# Mutating a minibinder against a bacterial VapC family toxin

This site on a bacterial type II toxin-antitoxin system VapC family toxin poses a mixed chemical problem. Leucines and valines offer greasy surface, while the nearby loops present charged side chains and backbone groups that need hydrogen-bond partners. A helical binder must cover the former without stranding the latter.

Target sequence: MVEGNLVIIPPHRLILLDTNVLIHLARNDVTGQAIETQYSLTHRPERPLLSTIVEGAVLSFAYYRQWGNEKIQRLRLLLKNLVRVEAGLPEVVECYARLSALARSQGKTMGQNDLWIAATAQAVNALLLTSDQDFLWLSPEYIQLILV

Starting binder, 71 residues: QILSLSAAKNPRQLIAIVRYQAIEQSIEVLIEEARAAGKSEEEIEEAVRAHREARRPYIEEYERVVEELRQ

Predicted complex (target, then binder):
């Protein structure tokens, strides 16, 4: 999907947000502002998706970094406006089992949370927005992604 | 009234339900933003109607899934 120009996401493409993207958006830092400007995530025709794995990870990060009340409230509002996809859904579990086995067969050392996130993207046919290059070996055959 | 993702019995149904939930969430945001901008109720109703019409094939697919699960 990258051709050396700005990447354009089709208007009705479902998007799954990774932990790192959500942290930037919640901080409203330079990177988060650039992501929002590039992809208009808060103004897309469909709201982005949130894995319950990512929800736990981003809240854990915020607690560990002892975010103040204002940042926590901004994060919770952002999460409230996303569409949750539970990791325990049968189709997500099936995709996880297959991707986990595939990663082992190819000698990939991929984190468990990343495998669950990839499984969610595959199960619901969503485009994954992430800054984590660990997902690249799965694209485009098993998932589609954009590195931000 | 909106189906839970756990109601899906196959991948096609899951995708249809997820997409419909995403559409409904975007409508909630549309309404909130329009009210904050001072839009009239008539303007909001028209914006919601237009939003749904632009997504009619997805809404129709969701309706088919609802009917399938009733059987």
């Amino acid at each position: 999907m990258v051709e050396g120009n700005l990447v354009i996401i089709p208007p009705h493409r479902l998007i799954l947000l990774d932990t790192n993207v959500l942290i930037h958006l919640a901080r409203n830092d330079v990177t988060g502002q650039a992501i929002e400007t590039q992809y208009s995530l808060t103004h897309r025709p469909e709201r982005p998706l949130l894995s319950t794995i990512v929800e736990g990870a981003v809240l854990s990060f915020a607690y560990y970094r002892q975010w103040g009340n204002e940042k926590i409230q901004r994060l919770r509002l952002l999460l409230k406006n996303l569409v949750r996809v539970e990791a325990g859904l049968p189709e997500v579990v099936e995709c996880y089992a297959r991707l986990s086995a595939l990663a082992r067969s190819q000698g990939k050392t991929m984190g468990q949370n990343d495998l669950w996130i990839a499984a969610t993207a595959q199960a619901v046919n969503a485009l994954l927005l992430t800054s984590d290059q660990d997902f690249l070996w799965l694209s485009p055959e098993y998932i589609q992604l954009i590195l931000v | 009234q909106i189906l839970s993702l756990s109601a899906a019995k196959n991948p096609r149904q899951l995708i249809a339900i997820v997409r419909y939930q995403a559409i409904e969430q975007s409508i909630e945001v549309l309404i909130e933003e329009a009210r904050a901008a001072g839009k009239s109720e008539e303007e909001i109703e028209e914006a919601v109607r237009a939003h749904r019409e632009a997504r009619r094939p997805y809404i129709e697919e969701y309706e088919r899934v609802v009917e399938e699960l009733r059987q």

Nothing was measured in a lab, so structures and outcomes alike are computed predictions.

The binder's first helix ran across the site. At one end, its Pro11, Leu14 and Ile15 covered the target's Glu91 and Val124, and at the other, its Gln25 and Ser26 met the target's Arg47. A binder loop placed Leu5 on the target's Val85 and Leu89, while the second helix reached the target's His12, Pro45 and Glu46. Each round mutated the best binder so far, called the parent.

Round 1. The variant carrying Ala22 to Ser and Val29 to Ile seemed, in the prediction, to bind more strongly than the parent. Both positions lay in the first helix. Alanine had rested against the target's Glu46, whereas serine hydrogen-bonded to the backbone of the target's Arg47. Valine had only grazed the target's Arg47 and Asn81, and the longer isoleucine packed against both. The binder's Gln25 also gained a hydrogen bond to the target's Lys80 backbone, though its Ile23 and Arg55 lost some packing. A small hydroxyl and a longer reach were both plausible benefits, but their shares could not be separated. Both mutations were carried forward.

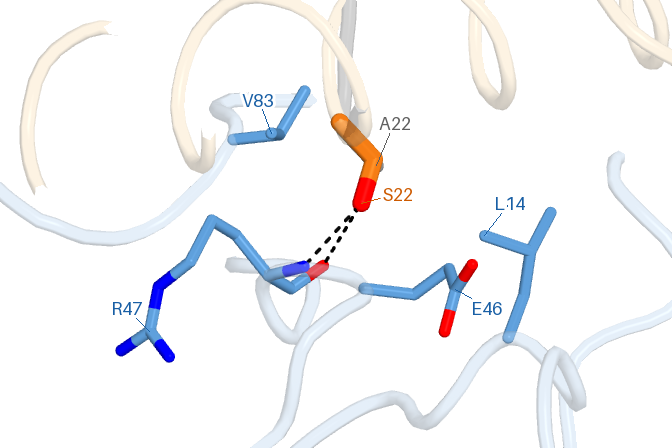
Ala22 to Ser near the target's Glu46 and Arg47, with the old side chain in gray, the new one in orange and target residues in blue. These views use one predicted model apiece and draw its polar contacts as dashes; only those that persist from model to model count as bonds in the text.

Round 2. In terms of predicted binding, Val18 to Thr made the binder inferior to the parent. This first-helix position packed on the target's Leu49 before and after, and the binder's Leu14 and Ile15 even added contacts with the target's Ala123 and Asn125. Threonine has nearly the shape of valine but replaces a methyl with a hydroxyl, so the likely cost was a polar group set against a hydrocarbon surface. Val18 stayed.

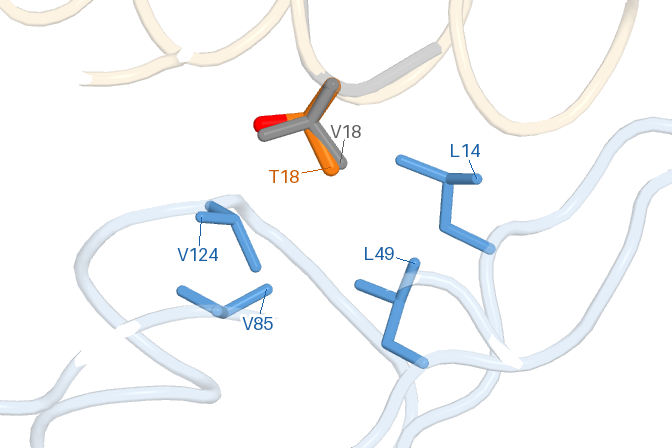
Val18 to Thr among the target's Leu14, Leu49, Val85 and Val124.

Round 3. For the mutations Arg19 to Met and Arg55 to Phe, the computed call was binding greatly weakened relative to the parent. In the first helix, Arg19 had hydrogen-bonded to the target's His12 backbone and lain against the target's Leu14. In the second, Arg55 had touched the target's His12 and formed a salt bridge with its Glu46. Neither new side chain could make such polar bonds. The variant could not be placed reliably on the target, however, so the cause remained uncertain, and the pair was discarded.

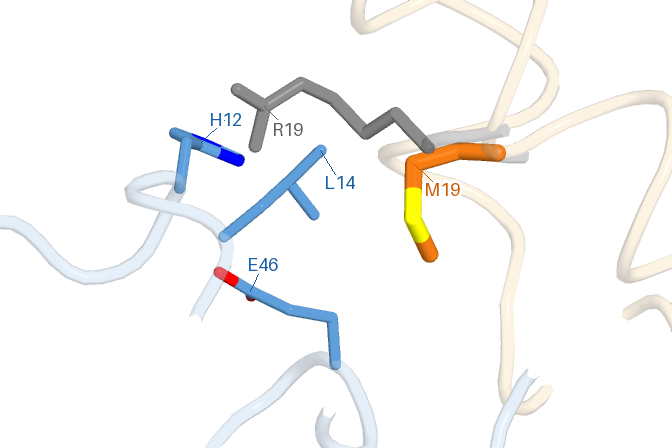
Arg19 to Met beside the target's His12, Leu14 and Glu46.

Round 4. With Leu5 to Asp and Arg19 to Glu, the binder was predicted to hold the target far less strongly than the parent did. Again no trustworthy complex emerged. Aspartate put a charge in the loop position that had covered the target's nonpolar Val85 and Leu89. Glutamate removed the donor to the target's His12 backbone and brought a negative charge near its Glu46. Either change could have been responsible, and neither was kept.

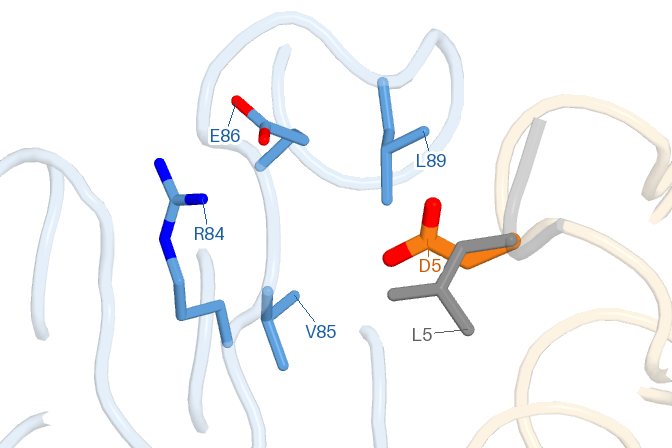
Leu5 to Asp near the target's Val85, Glu86 and Leu89.

Round 5. Val18 to Ala presumably left the binder inferior to the parent, judging by its modelled binding. Alanine no longer reached the target's Leu49 and merely brushed the target's Leu14. The same extra contacts with the target's Ala123 and Asn125 appeared as in round 2, again without making up the difference. Together, the two rounds suggested that position 18 needed both nonpolar character and enough bulk to reach the target. Valine was retained.

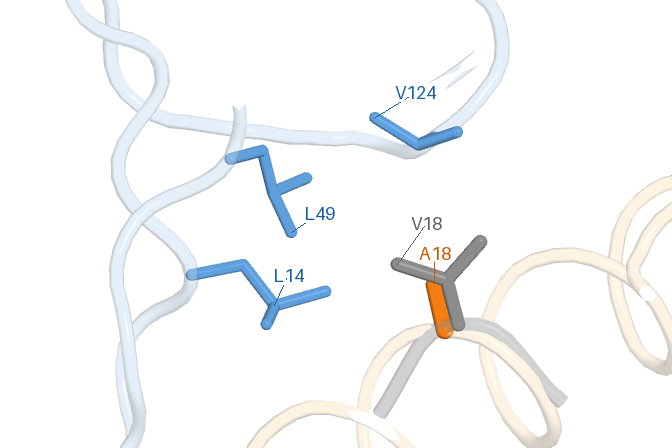
Val18 to Ala facing the target's Leu14, Leu49 and Val124.

Round 6. The mutation Gln25 to Asn drew a prediction of weakened binding relative to the parent. From the first helix, glutamine had packed on the target's Arg47 and Asn81 and hydrogen-bonded to its Lys80 backbone. Asparagine touched the target's Arg47 and Val83 but lost both the Asn81 contact and the hydrogen bond. It carries the same amide on a chain one carbon shorter, so reach was probably what mattered. Gln25 remained.

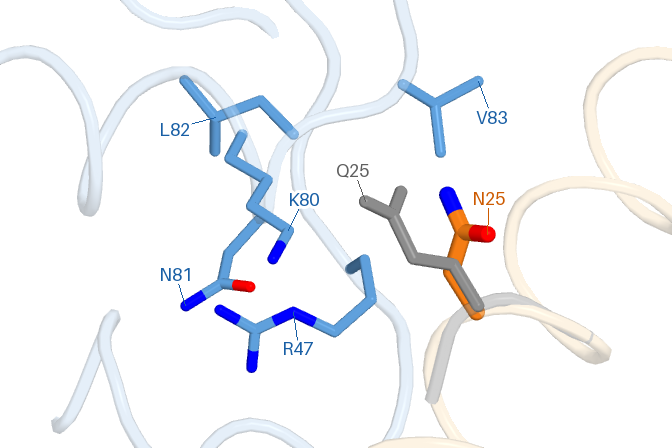
Gln25 to Asn with the target's Arg47, Lys80, Asn81 and Val83.

Round 7. It seemed from the modelling that the Ser26 to Gly variant bound more strongly than the parent. Serine had hydrogen-bonded to the target's Pro45 backbone and packed on its Arg47, while glycine hardly met either. The gains appeared elsewhere. The binder's Ser22 added a backbone-to-backbone hydrogen bond with the target's Arg47, its Gln25 packed on the target's Val83, and its Arg55 packed on the target's Glu46. Glycine usually costs a helix some stability, but here removing a side chain may have let the first helix settle closer to the target loop. This variant became the parent.

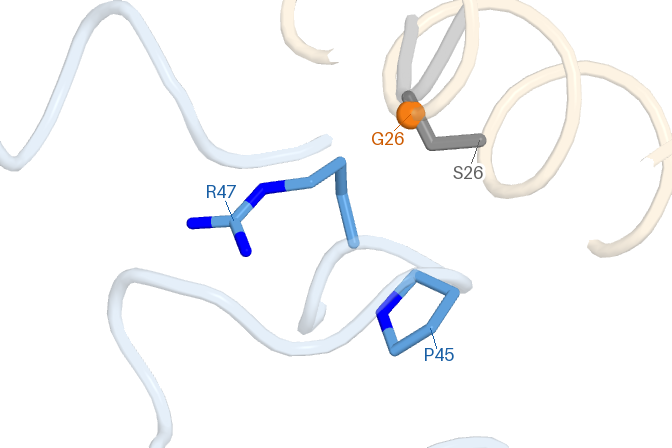
Ser26 to Gly opposite the target's Pro45 and Arg47.

Round 8. For predicted binding, Tyr58 to Ser put the binder on par with the parent. The tyrosine in the second helix had leaned on the target's His12, and serine made no lasting contact. Meanwhile, the binder's Ile23 regained its contact with the target's Glu46. The aromatic ring apparently contributed little, or its loss was offset. The parent was kept.

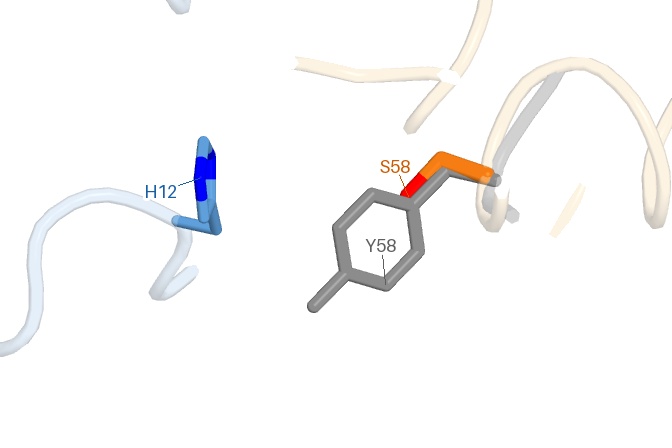
Tyr58 to Ser next to the target's His12.

Round 9. The computed call for Gly26 to Arg was binding much weaker than the parent's. Arginine packed on the target's Pro45 and Arg47, which glycine had only skimmed, and the binder's Ile23 and Gln25 added contacts with the target's Glu46 and Leu82. More contact did not mean a better fit. A long, positive side chain probably crowded the loop and may have been repelled by the target's Arg47. Gly26 stayed.

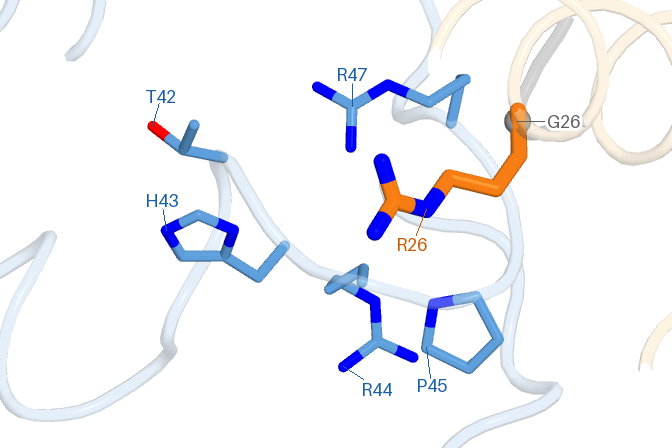
Gly26 to Arg along the target's His43, Arg44, Pro45 and Arg47.

Round 10. The variant with Arg19 to Lys and Gly26 to Pro appeared, by prediction, to bind less strongly than the parent. Lysine preserved arginine's hydrogen bond to the target's His12 backbone and its packing on the target's Leu14, and added a salt bridge with the target's Glu46. Proline packed on the target's Arg47. Although a few contacts formed elsewhere, the binder's Gln25 lost its hold on the target's Arg47, Lys80 and Asn81. Proline tends to distort a helix, which made it the likelier cause, but it was not tested alone. Both mutations were dropped.

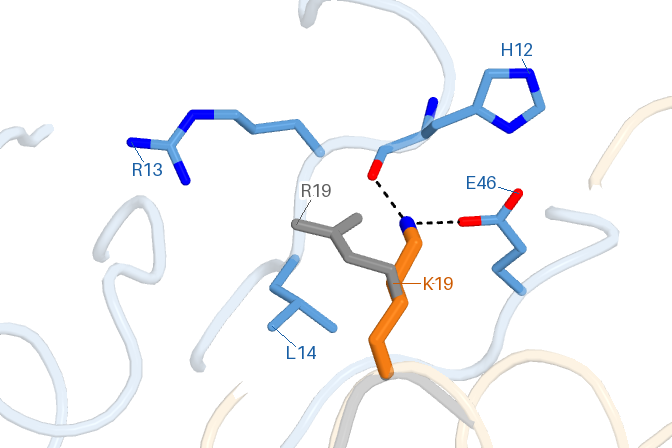
Arg19 to Lys near the target's His12, Leu14 and Glu46.

Round 11. Lys9 to Met together with Arg55 to Tyr made the binder far inferior to the parent in expected binding. The loop lysine had made only glancing contact with the target's Glu91, and methionine had no steady partner. Tyrosine packed on the target's His12, Pro45 and Glu46 but could not keep arginine's salt bridge. The binder's Glu32 gained a salt bridge with the target's Lys80, while its Leu5 came away from the target's Val85 and Leu89. Losing that nonpolar contact may have mattered, though the shift could not be assigned to either mutation. The parent stood.

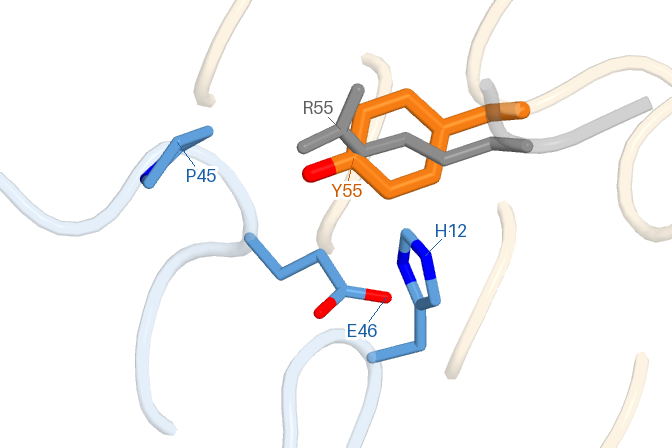
Arg55 to Tyr against the target's His12, Pro45 and Glu46.

Round 12. For His51 to Leu and Arg55 to Ala, both in the second helix, predicted binding was essentially unchanged relative to the parent. Leucine only brushed the target's Pro45, where histidine had packed. Alanine gave up the salt bridge with the target's Glu46 and scarcely reached its His12, while the backbone of the binder's Ala54 gained a hydrogen bond to that histidine. The salt bridge thus looked dispensable in this setting, so its loss alone was an unlikely explanation for rounds 3 and 11. The pair was not adopted.

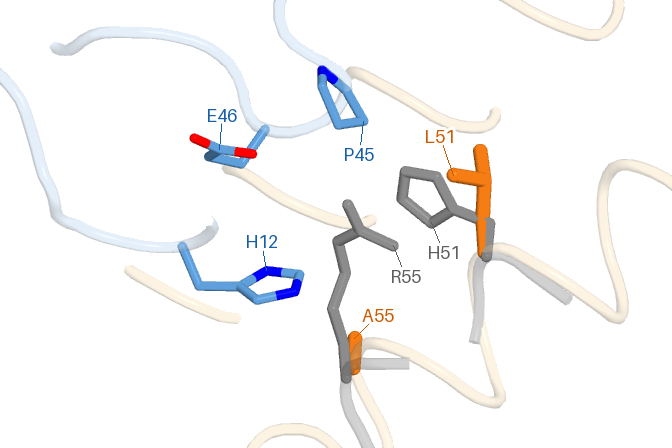
Arg55 to Ala and His51 to Leu beside the target's His12, Pro45 and Glu46.

Round 13. The variant combining Ser22 to His and Tyr58 to Asn was modelled as binding far less strongly than the parent. No dependable pose was found. Ser22 had sat against the target's Glu46 and made two hydrogen bonds to its Arg47 backbone, a close fit that a histidine ring could easily spoil. Tyr58 had touched only the target's His12 and had been replaceable in round 8. That pointed toward position 22 without proving it, and neither mutation was kept.

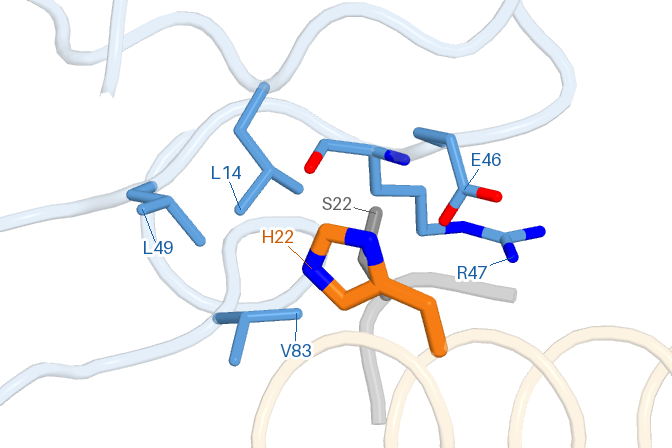
Ser22 to His near the target's Glu46, Arg47, Leu49 and Val83.

Round 14. In terms of computed binding, Ala54 to Pro left the binder level with the parent. Both residues made only faint contact with the target's His12. Any strain that proline placed on the second helix evidently had little effect on the modelled interface. Ala54 was retained.

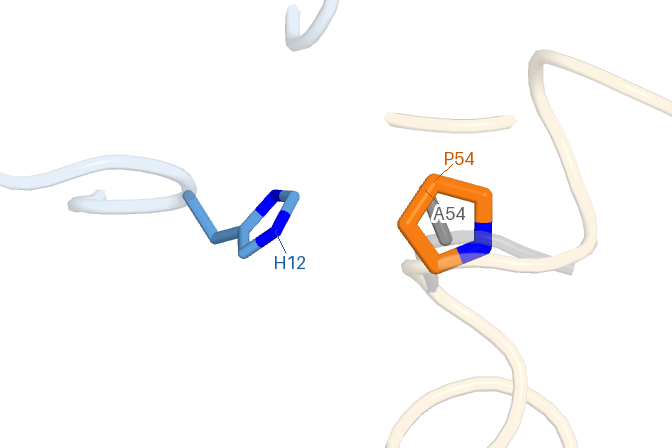
Ala54 to Pro close to the target's His12.

Round 15. With the mutations Ser22 to Asp and Gln25 to Tyr, predicted binding was greatly weakened relative to the parent. The variant had no convincing placement on the target. The original residues had supplied hydrogen bonds to the target's Arg47 and Lys80 backbones. Aspartate would bring a negative charge beside the target's Glu46, and tyrosine would put a bulky ring where a slender amide had fitted among the target's Arg47, Asn81 and Val83. Either could have disrupted the fit, and both were rejected.

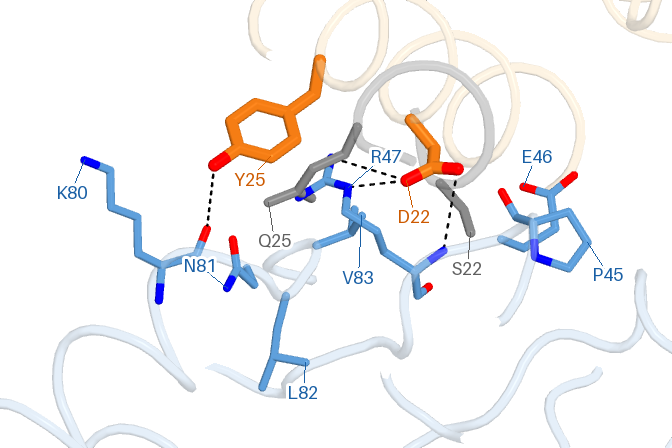
Ser22 to Asp and Gln25 to Tyr among the target's Glu46, Arg47, Lys80, Asn81 and Val83.

Round 16. It seemed that the variant with Lys9 to Glu and Pro11 to Lys bound about as strongly as the parent, according to the prediction. Glutamate lost lysine's slight contact with the target's Glu91. At the start of the first helix, Lys11 exchanged proline's packing on that residue for a hydrogen bond from its own backbone, and also bonded to the target's Gln122 backbone. These trades may simply have balanced, and the parent was kept.

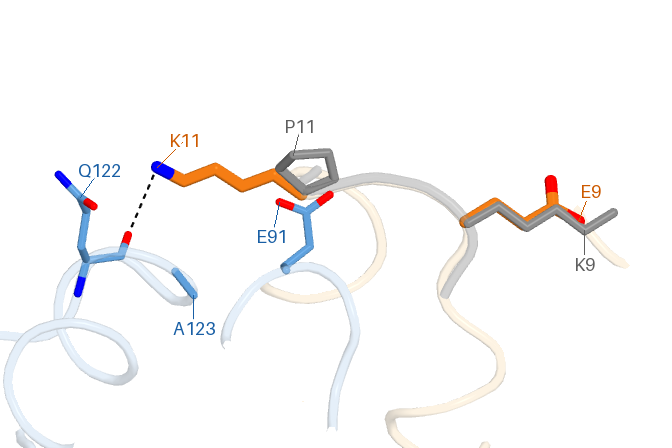
Pro11 to Lys and Lys9 to Glu near the target's Glu91, Gln122 and Ala123.

The best design was the one from round 7, carrying Ala22 to Ser, Ser26 to Gly and Val29 to Ile. Its interface was modelled with confidence, and its predicted binding was far better than that of the starting binder.

Final sequence: QILSLSAAKNPRQLIAIVRYQSIEQGIEILIEEARAAGKSEEEIEEAVRAHREARRPYIEEYERVVEELRQ

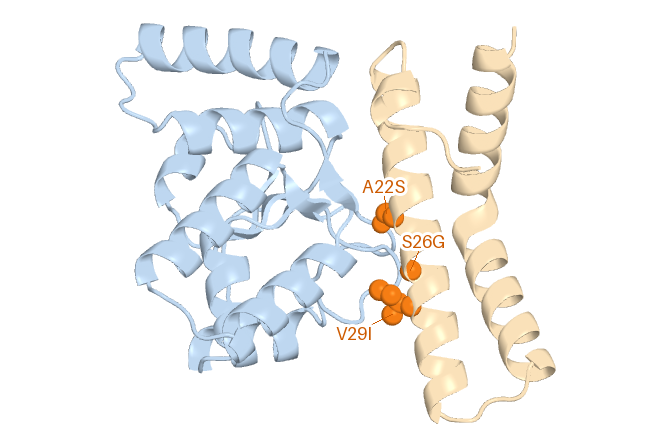
The whole final complex, with the target in pale blue, the binder in pale orange and the side chains that differ from the start as orange spheres.

The predictions favored a first helix fitted closely against the target's Pro45 to Arg47 loop. The clearest preferences were for a nonpolar, valine-sized residue at binder position 18, a glutamine at 25 long enough to reach the target's Lys80 backbone, and glycine at 26. A small hydrogen-bonding serine at 22 and a nonpolar isoleucine at 29 were favored as a pair. The binder's Leu5 on its nonpolar patch and Arg19 at the target's His12 backbone looked worth preserving, though neither was mutated alone.

Binder positions 9, 11, 51, 54, 55 and 58 tolerated at least one substitution without a predicted gain. The predictions argued against a polar or smaller residue at 18, a shorter one at 25 and arginine at 26. On the weaker evidence of paired mutations, they also disfavored bulk or negative charge at 22, proline at 26, aromatic rings at 25 and 55, and acidic residues at 5 and 19.